Reading a nanobody interface on acylphosphatase, one mutation at a time

The target is a bacterial acylphosphatase, possibly one domain of a longer protein: MPVASRRIVVSGFVQGVGFRAFVLREAQRLGVRGRVWNRPDGRVEAILEHEDAETLAALIQRIEAGPGRVDSVQVSEGAEHGFSDFQITTPQGQV
The binder is a nanobody, and its starting sequence is: QVQLQESGGGLVQAGGSLRLSCAASGRTYILILMGWFRQAPGKEREFVAAVSQSLRITYNADSVKGRFTISRDNAKNTVSLQMNSLKPEDTAVYYCAASKRGDYSRRYFDYWGQGTQVTVSS

Structure prediction before any mutation:
């Protein structure tokens, strides 16, 4: 089955407000796999994977309504990573 | 029940810029996404960019990220695509498209314009 993957970058007042925990909870509720992390520039970034692109769209709409203040969400196609769960992680350089 | 009309296509040199515009008419309040696809000769139609009705969620294909900027004016029911740093590979017919859904998969776009030709010469 093909897996849809989206990379998102969220701008605004989104760090230090429970935003990543919110994304984790909404992703788990929707069965979305992936990773979310704080960027050094104050934005939040995530990779979202699911078989149903409408489920990813629903999660992105929930993310737009997240805590703090969301000014914009930039969405692009993600690379397939094959995540088995959703986790909060460190910035990409952590590995 | 929704009609889309593109404008702004043409011939431009590589490295140049062009701005496409699309006017929507009819029941435009149902449109969640407005955006652009393109089709080069012999290729499948591919997604370029889209923007939500809220104006806060934008979608970009990796091939145009950083070079193309989409904008939407809900009062005028228009979507525009500013294309900078154009390359010969950007040569295609560009189609305005709109969807009642929040995802940019092509199958969700029910409304299409007739297309406008963009040609980027070396």
């Amino acid at each position: 089955m093909p897996v849809a993957s989206r990379r998102i970058v969220v701008s605004g007042f989104v760090q230090g407000v429970g935003f990543r925990a919110f994304v984790l909870r909404e992703a788990q509720r929707l069965g979305v796999r992936g990773r979310v992390w704080n960027r050094p520039d104050g934005r939040v970034e995530a990779i979202l994977e699911h078989e149903d692109a409408e489920t990813l769209a629903a999660l992105i709409q929930r993310i737009e309504a997240g805590p703090g203040r969301v000014d914009s969400v930039q969405v692009s196609e993600g690379a397939e990573h094959g995540f088995s769960d959703f986790q909060i992680t460190t910035p990409q350089g952590q590995v | 029940q929704v009609q889309l009309q593109e404008s702004g296509g043409g011939l431009v040199q590589a490295g140049g810029s062009l701005r496409l515009s699309c006017a929507a008419s009819g029941r435009t309040y149902i449109l969640i996404l407005m955006g652009w696809f393109r089709q080069a000769p012999g290729k499948e139609r591919e997604f370029v960019a889209a923007v939500s009705q809220s104006l806060r969620i934008t979608y970009n294909a990796d091939s145009v990220k950083g070079r193309f900027t989409i904008s939407r004016d809900n009062a005028k029911n228009t979507v525009s695509l500013q294309m900078n740093s154009l390359k010969p590979e950007d040569t295609a017919v560009y189609y305005c498209a709109a969807s009642k859904r929040g995802d940019y998969s092509r199958r969700y776009f029910d409304y299409w314009g007739q297309g406008t030709q963009v040609t980027v010469s070396s």

Binder residues are numbered straight along the chain, not by an antibody scheme. Every structure here, and every change in binding, was computed and not measured in a lab.

The nanobody sits where a helix and a strand of the target lie side by side. The helix offers Ala53, Glu54, Ala57, Ile60, Gln61 and Glu64. The strand runs from Val70 to Glu77, and Arg6 lies on another strand nearby. The site is therefore mixed: greasy spots at Ile60, Val73 and Val75, acids at Glu54, Glu64 and Asp71, and a positive charge at Arg6.

In the starting model, the binder's second loop (CDR2) does much of the work. Ser54 hydrogen-bonds to Glu64, and Arg56 forms a salt bridge with the same residue. Ile57 and Tyr59 cover greasy parts of the site, while the backbones of Arg56, Thr58 and Asn60 hydrogen-bond with the backbones of Val73 and Val75. The third loop (CDR3) adds Arg101 against Glu54, Asp103 against Arg6, Tyr104 beside Arg6 and Tyr108 beside Glu54. Each step below changes the best design so far, which we'll call the template.

How is the thermodynamic favourability of binding affected by Ile57→Asn? In CDR2 of the template, Ile57 nestles against the target's Ile60, Glu64 and Val73. Favourability is predicted to go down, by a large margin, so the template stays as it is. The model can't settle on how the variant docks, which leaves no new contacts to compare. A likely reason is that asparagine is polar and gives up the greasy contact that isoleucine makes with Ile60 and Val73.

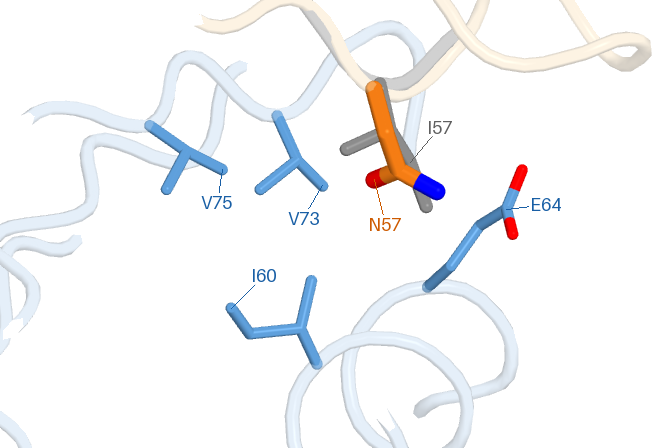
Ile57→Asn laid onto the template's pose, with the old side chain in gray, the new one in orange and the target's Ile60, Glu64, Val73 and Val75 in blue. Here and below, any dashes link polar atoms that lie close in one sampled model; only those that persist from model to model count as bonds in the text.

Is the Ser54→Gln/Tyr108→Phe variant worse at binding the target than the template? Ser54, in CDR2, hydrogen-bonds to the target's Glu64, and Tyr108, in CDR3, lies against Glu54. Yes, it is predicted to be far worse, and the template is kept. The variant's docking is too uncertain to show what either new residue does. Glutamine is bulkier than serine and may crowd the spot beside Glu64, but with two mutations made together, the blame can't be assigned.

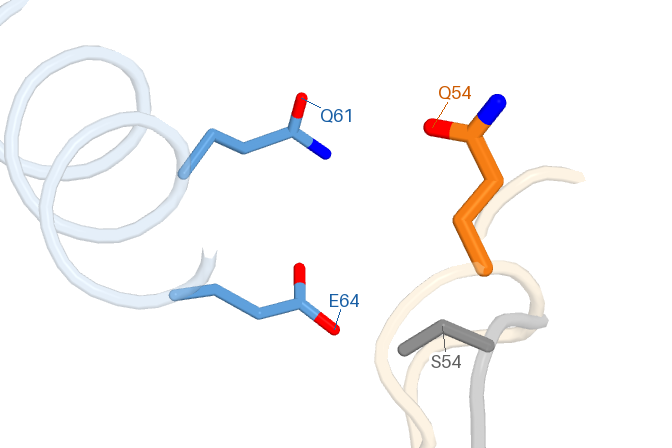
Ser54→Gln laid onto the template's pose, beside the target's Gln61 and Glu64.

Here is a claim: the Arg56→Tyr variant is a better binder than the template. Agree or disagree? Arg56, in CDR2, has a salt bridge with the target's Glu64, rests against Glu64 and Asp71, and pairs backbone to backbone with Val73. Disagree; it is predicted to bind much worse, and the template doesn't change. No dependable pose emerges for the tyrosine. The probable cause is charge: tyrosine is neutral, and this corner of the target holds two acids.

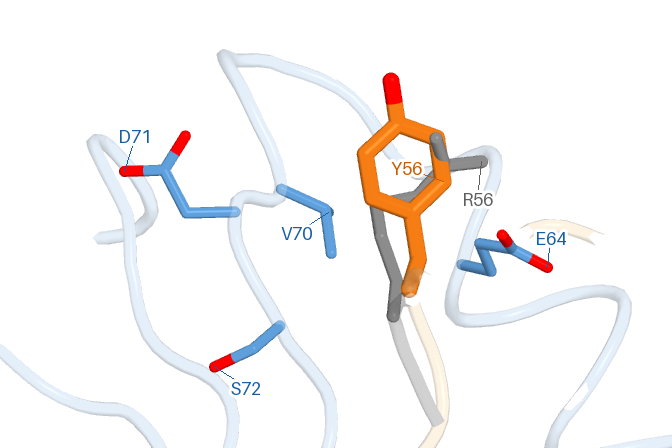
Arg56→Tyr, shown with the target's Glu64, Val70, Asp71 and Ser72.

In short, what is the expected effect of Asp103→Glu on binding? Asp103, in CDR3, forms a salt bridge with the target's Arg6 and touches Ala53. The mutation is expected to enhance binding, and the variant becomes the new template. Glu103 keeps the same two partners, so the list of contacts doesn't explain the gain. Glutamate has the same charge on a slightly longer side chain, and that extra reach may suit the spot better.

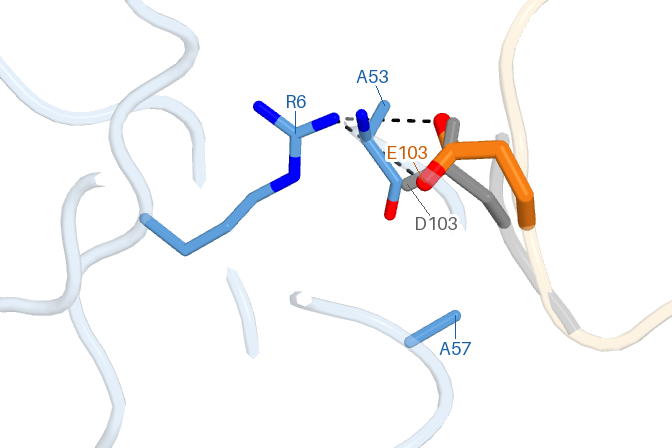
Asp103→Glu, shown with the target's Arg6, Ala53 and Ala57.

Is it true that Arg101→Gly would leave binding to the target unaffected? Arg101, in CDR3, makes a salt bridge with the target's Glu54. No, binding is predicted to drop, so the template carries on unchanged. Gly101 has no lasting contact with the target. The simplest reading is that glycine, with no side chain to carry a charge, leaves Glu54 without its partner.

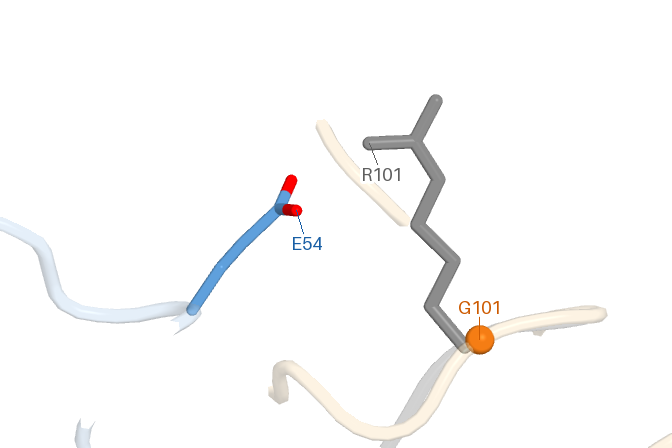
Arg101→Gly, shown with the target's Glu54.

How does Glu103→Gly change the favourability of binding? This is the residue introduced two steps ago, with its salt bridge to the target's Arg6 and its contact with Ala53. Favourability is predicted to fall sharply, and the template keeps Glu103. The model no longer gives a trustworthy placement for the variant. Glycine offers no negative charge to answer Arg6, which probably accounts for much of the loss.

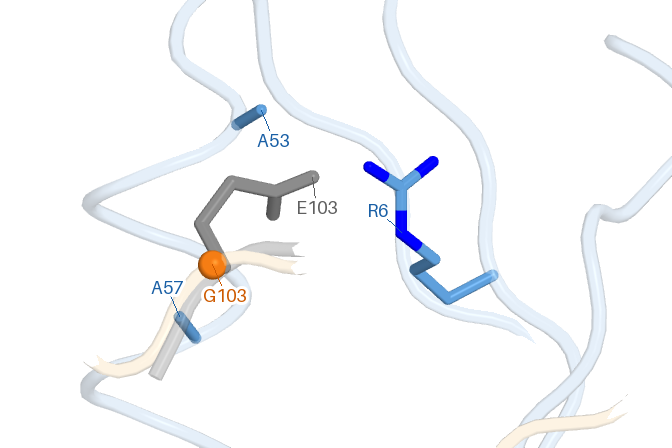
Glu103→Gly, shown with the target's Arg6, Ala53 and Ala57.

Is the Tyr59→Lys variant worse than the template at binding the target? Tyr59, at the end of CDR2, lies over the target's Val75. Yes, the prediction is far worse, and Tyr59 stays. There is again no reliable pose from which to read new contacts. A plausible reason is that a broad aromatic ring covers a greasy valine well, while a charged lysine does so poorly.

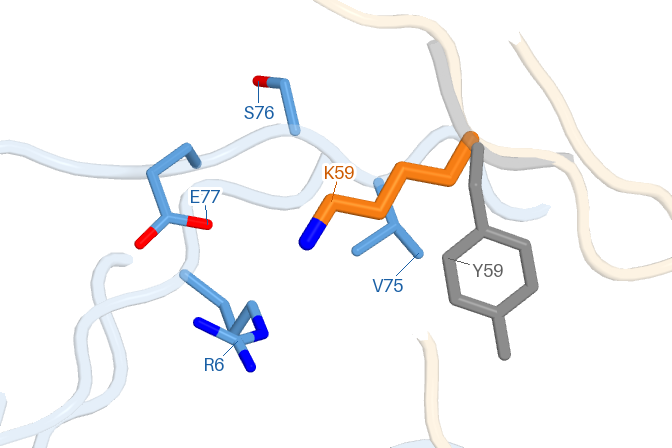
Tyr59→Lys laid onto the template's pose, with the target's Arg6, Val75, Ser76 and Glu77.

Arg56→Tyr comes round again, now in a template that carries Glu103. Would this variant be the better binder, agree or disagree? Arg56 has the same contacts as before: the salt bridge with the target's Glu64, the surfaces of Glu64 and Asp71, and the backbone of Val73. Disagree; it is predicted to bind far worse, and the template stands. The variant's pose is once more unsettled. The improvement at position 103 doesn't make up for the change, which fits the idea that a positive charge is needed here.

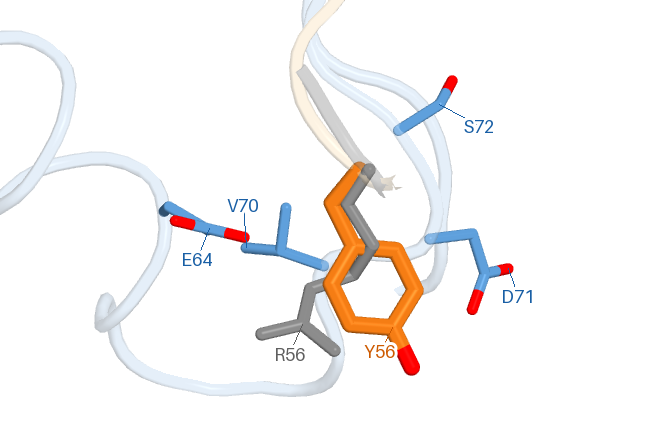
Arg56→Tyr laid onto the pose of the Glu103 template, with the target's Glu64, Val70, Asp71 and Ser72.

What effect should we expect from Ile32→Tyr? Ile32 is in the first loop (CDR1), which has played no part so far, and it makes no lasting contact with the target. The mutation is expected to enhance binding, and Tyr32 joins the template. The new side chain only grazes the target's Gln61, although the binder's Ile57 now rests against Gln61 too. Tyrosine is larger than isoleucine and has a polar group, so it is probably better suited to a glutamine neighbour.

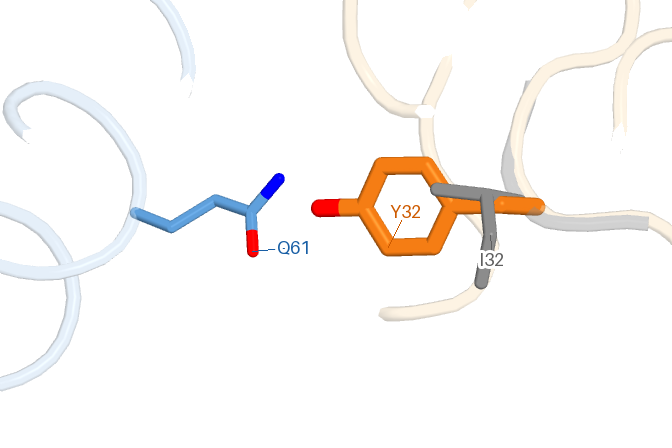
Ile32→Tyr, shown with the target's Gln61.

Would Ser54→Lys/Arg56→Ser leave binding unaffected? In the template, Ser54 hydrogen-bonds to the target's Glu64, while Arg56 has its salt bridge with Glu64, its contact with Asp71 and its backbone pairing with Val73. No, binding is predicted to drop steeply, and both original residues remain. Lys54 finds no stable partner. Ser56 still hydrogen-bonds to Glu64 and keeps the backbone pairing, but the salt bridge and the contact with Asp71 are gone. Moving the positive charge from 56 to 54 doesn't seem to replace what arginine did, though the pair can't show which mutation costs more.

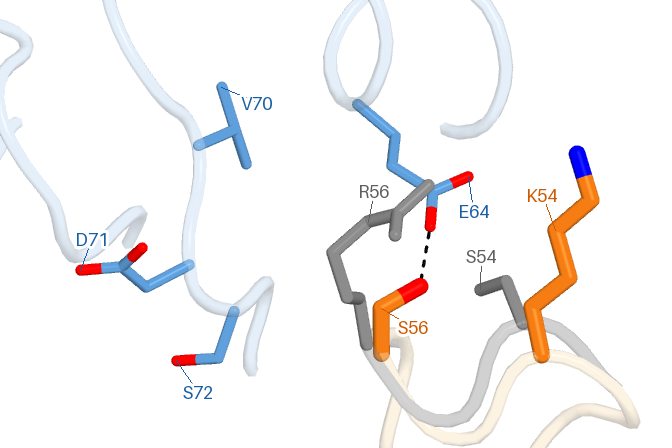
Ser54→Lys and Arg56→Ser, shown with the target's Glu64, Val70, Asp71 and Ser72.

How is the favourability of binding affected by Thr58→Ile/Gly102→Ala? Thr58, in CDR2, pairs through its backbone with the target's Val73 and Val75, and Gly102, in CDR3, brushes Ala57 and Gln61. It is predicted to go up, and both mutations enter the template. Ile58 keeps the backbone pairing and now also lies against Gln74, while Ala102 brushes the same two residues as glycine did. Elsewhere, Tyr32 now hydrogen-bonds to Gln61. The larger isoleucine side chain may help by covering more of the strand, but the two mutations weren't tested apart.

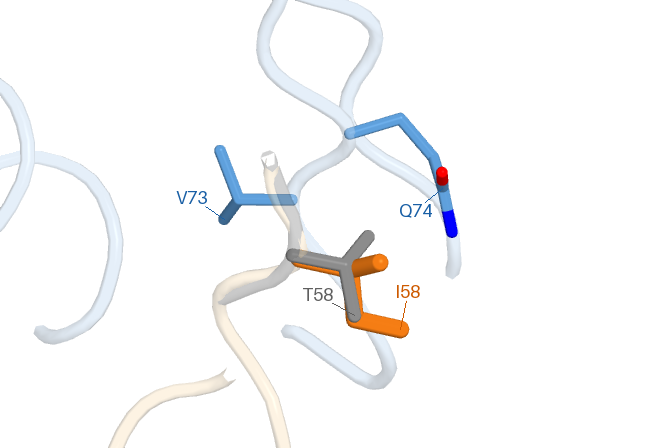
Thr58→Ile, shown with the target's Val73 and Gln74.

Is Ile57→Asn still worse than the template, now that the surroundings have changed? Ile57 currently touches the target's Ile60, Gln61, Glu64 and Val73, one more residue than at the start. Yes, it is predicted to be far worse, and isoleucine stays. As before, the variant has no dependable pose. The result agrees with the earlier inference that a polar side chain is a poor match for this greasy spot.

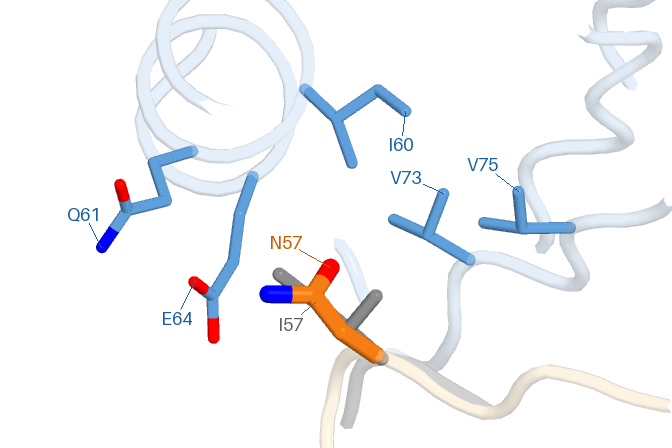
Ile57→Asn laid onto the current template's pose, with the target's Ile60, Gln61, Glu64, Val73 and Val75.

Suppose someone claims that the Ile58→Thr/Glu103→Asp variant is a better binder than the template. Agree or disagree? Ile58 pairs through its backbone with the target's Val73 and Val75 and covers Gln74, while Glu103 holds Arg6 and touches Ala53. Disagree; it is predicted to bind worse, and the template is retained. Thr58 keeps the backbone pairing but loses Gln74, and Asp103 keeps the salt bridge but loses Ala53. Both new side chains are smaller, which may explain the lost contacts, though the share due to each is unknown.

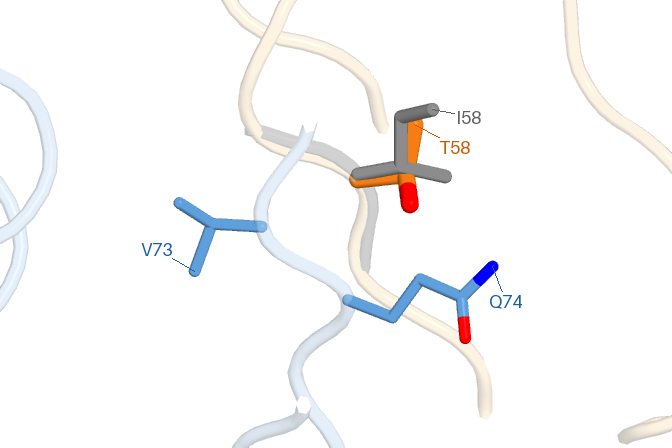
Ile58→Thr, shown with the target's Val73 and Gln74.

A short answer, please: what is the expected effect of Tyr108→Ser? Tyr108, in CDR3, now both hydrogen-bonds to the target's Glu54 and lies against it. The mutation is expected to have essentially no effect, and the template keeps its tyrosine. Ser108 makes no lasting contact, while the binder's Glu103 shifts its attention partly to Glu54. Since Arg101 already pairs with Glu54 in the template, the tyrosine's contribution there may be largely dispensable.

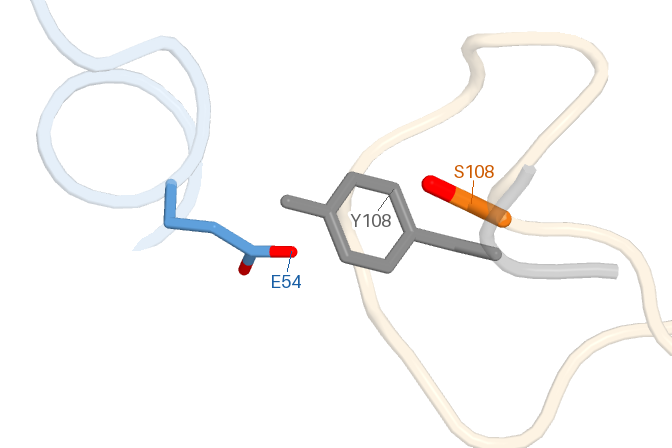
Tyr108→Ser, shown with the target's Glu54.

Is it true that Ser54→Pro would leave binding unaffected? Ser54 still has its hydrogen bond to the target's Glu64. No, binding is predicted to drop by a large amount, and serine stays. The pose is too uncertain to describe new contacts. Proline's side chain can't form a hydrogen bond, and its ring stiffens the backbone, so either property could be at fault. This time the mutation stands alone, so the loss does belong to position 54.

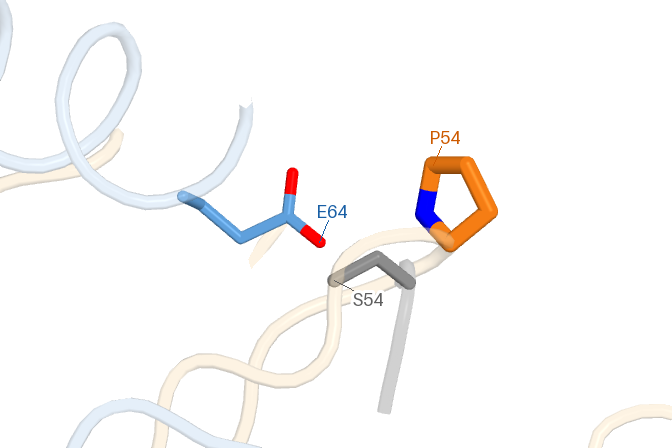
Ser54→Pro, shown with the target's Glu64.

What happens to the favourability of binding with Tyr108→Arg? The tyrosine's partner is the target's Glu54, through a hydrogen bond and close contact. Favourability is predicted to go down, and the template is unchanged. Arg108 does form a salt bridge with Glu54, and Glu103 leans on Glu54 as well, so the contacts alone don't explain the loss. One possibility is that Arg101 already meets the need for positive charge, leaving a second arginine with little to add.

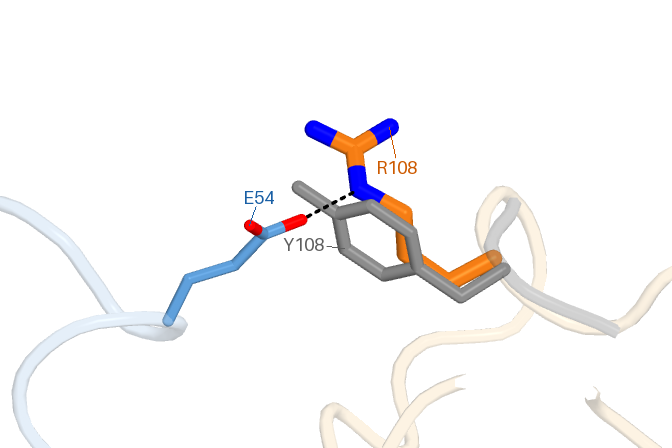
Tyr108→Arg, shown with the target's Glu54.

Is the Arg56→Tyr variant worse than the template in this latest setting? Arg56 has kept its salt bridge with the target's Glu64, its contact with Asp71 and its backbone pairing with Val73 throughout. Yes, it is predicted to be far worse, and the template remains. This time the tyrosine's contacts can be read: it still lies against Glu64 and Asp71 and keeps the backbone pairing. What has gone is the salt bridge, which points to the lost charge as the likely cause.

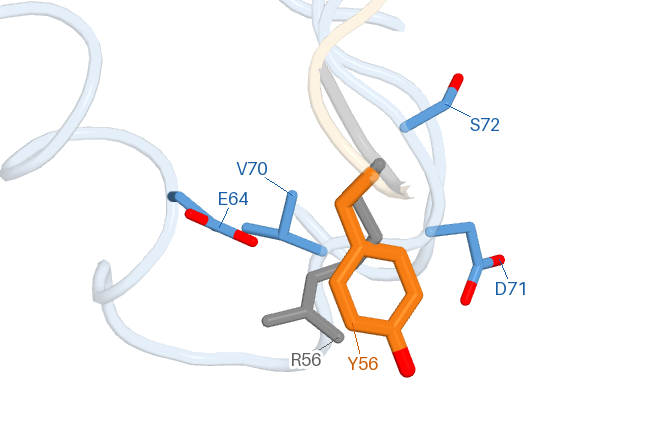
Arg56→Tyr, shown with the target's Glu64, Val70, Asp71 and Ser72.

The best design overall is therefore the template that carries Ile32→Tyr, Thr58→Ile, Gly102→Ala and Asp103→Glu. It is predicted to bind far better than the starting nanobody, with a confidently modelled interface: QVQLQESGGGLVQAGGSLRLSCAASGRTYILYLMGWFRQAPGKEREFVAAVSQSLRIIYNADSVKGRFTISRDNAKNTVSLQMNSLKPEDTAVYYCAASKRAEYSRRYFDYWGQGTQVTVSS

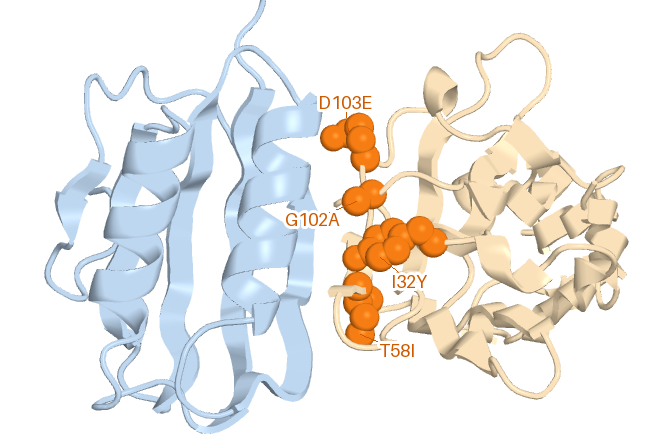
The whole final complex, with the target in pale blue, the binder in pale orange and the side chains that differ from the start as orange spheres.

What does this target want from a binder? The predictions favor a CDR2 that lies along the strand and matches its neighbours closely. Position 56 wants arginine, whose positive charge answers Glu64 beside Asp71; tyrosine fails there in every setting tried. Position 57 wants a greasy side chain such as isoleucine, and asparagine is to be avoided. Position 59 favors an aromatic residue over Val75, not lysine. Position 54 suits a small, polar serine: proline alone is costly, and glutamine and lysine appear only in losing pairs. Isoleucine at 58 looks helpful, but it was only ever tested alongside another mutation.

In CDR3, position 103 needs a negative charge facing Arg6. Glutamate is favored over aspartate, and glycine is a poor choice. Position 101 benefits from an arginine facing Glu54. Position 108 is more forgiving, since serine does about as well as tyrosine, but arginine is disfavored even though it finds a partner. The effect of alanine at 102 remains unresolved. In CDR1, tyrosine at 32 is favored, near Gln61. Broadly, the predictions favor opposite charges at the target's charged residues and greasy cover over its valines and Ile60, and they warn against giving up either one.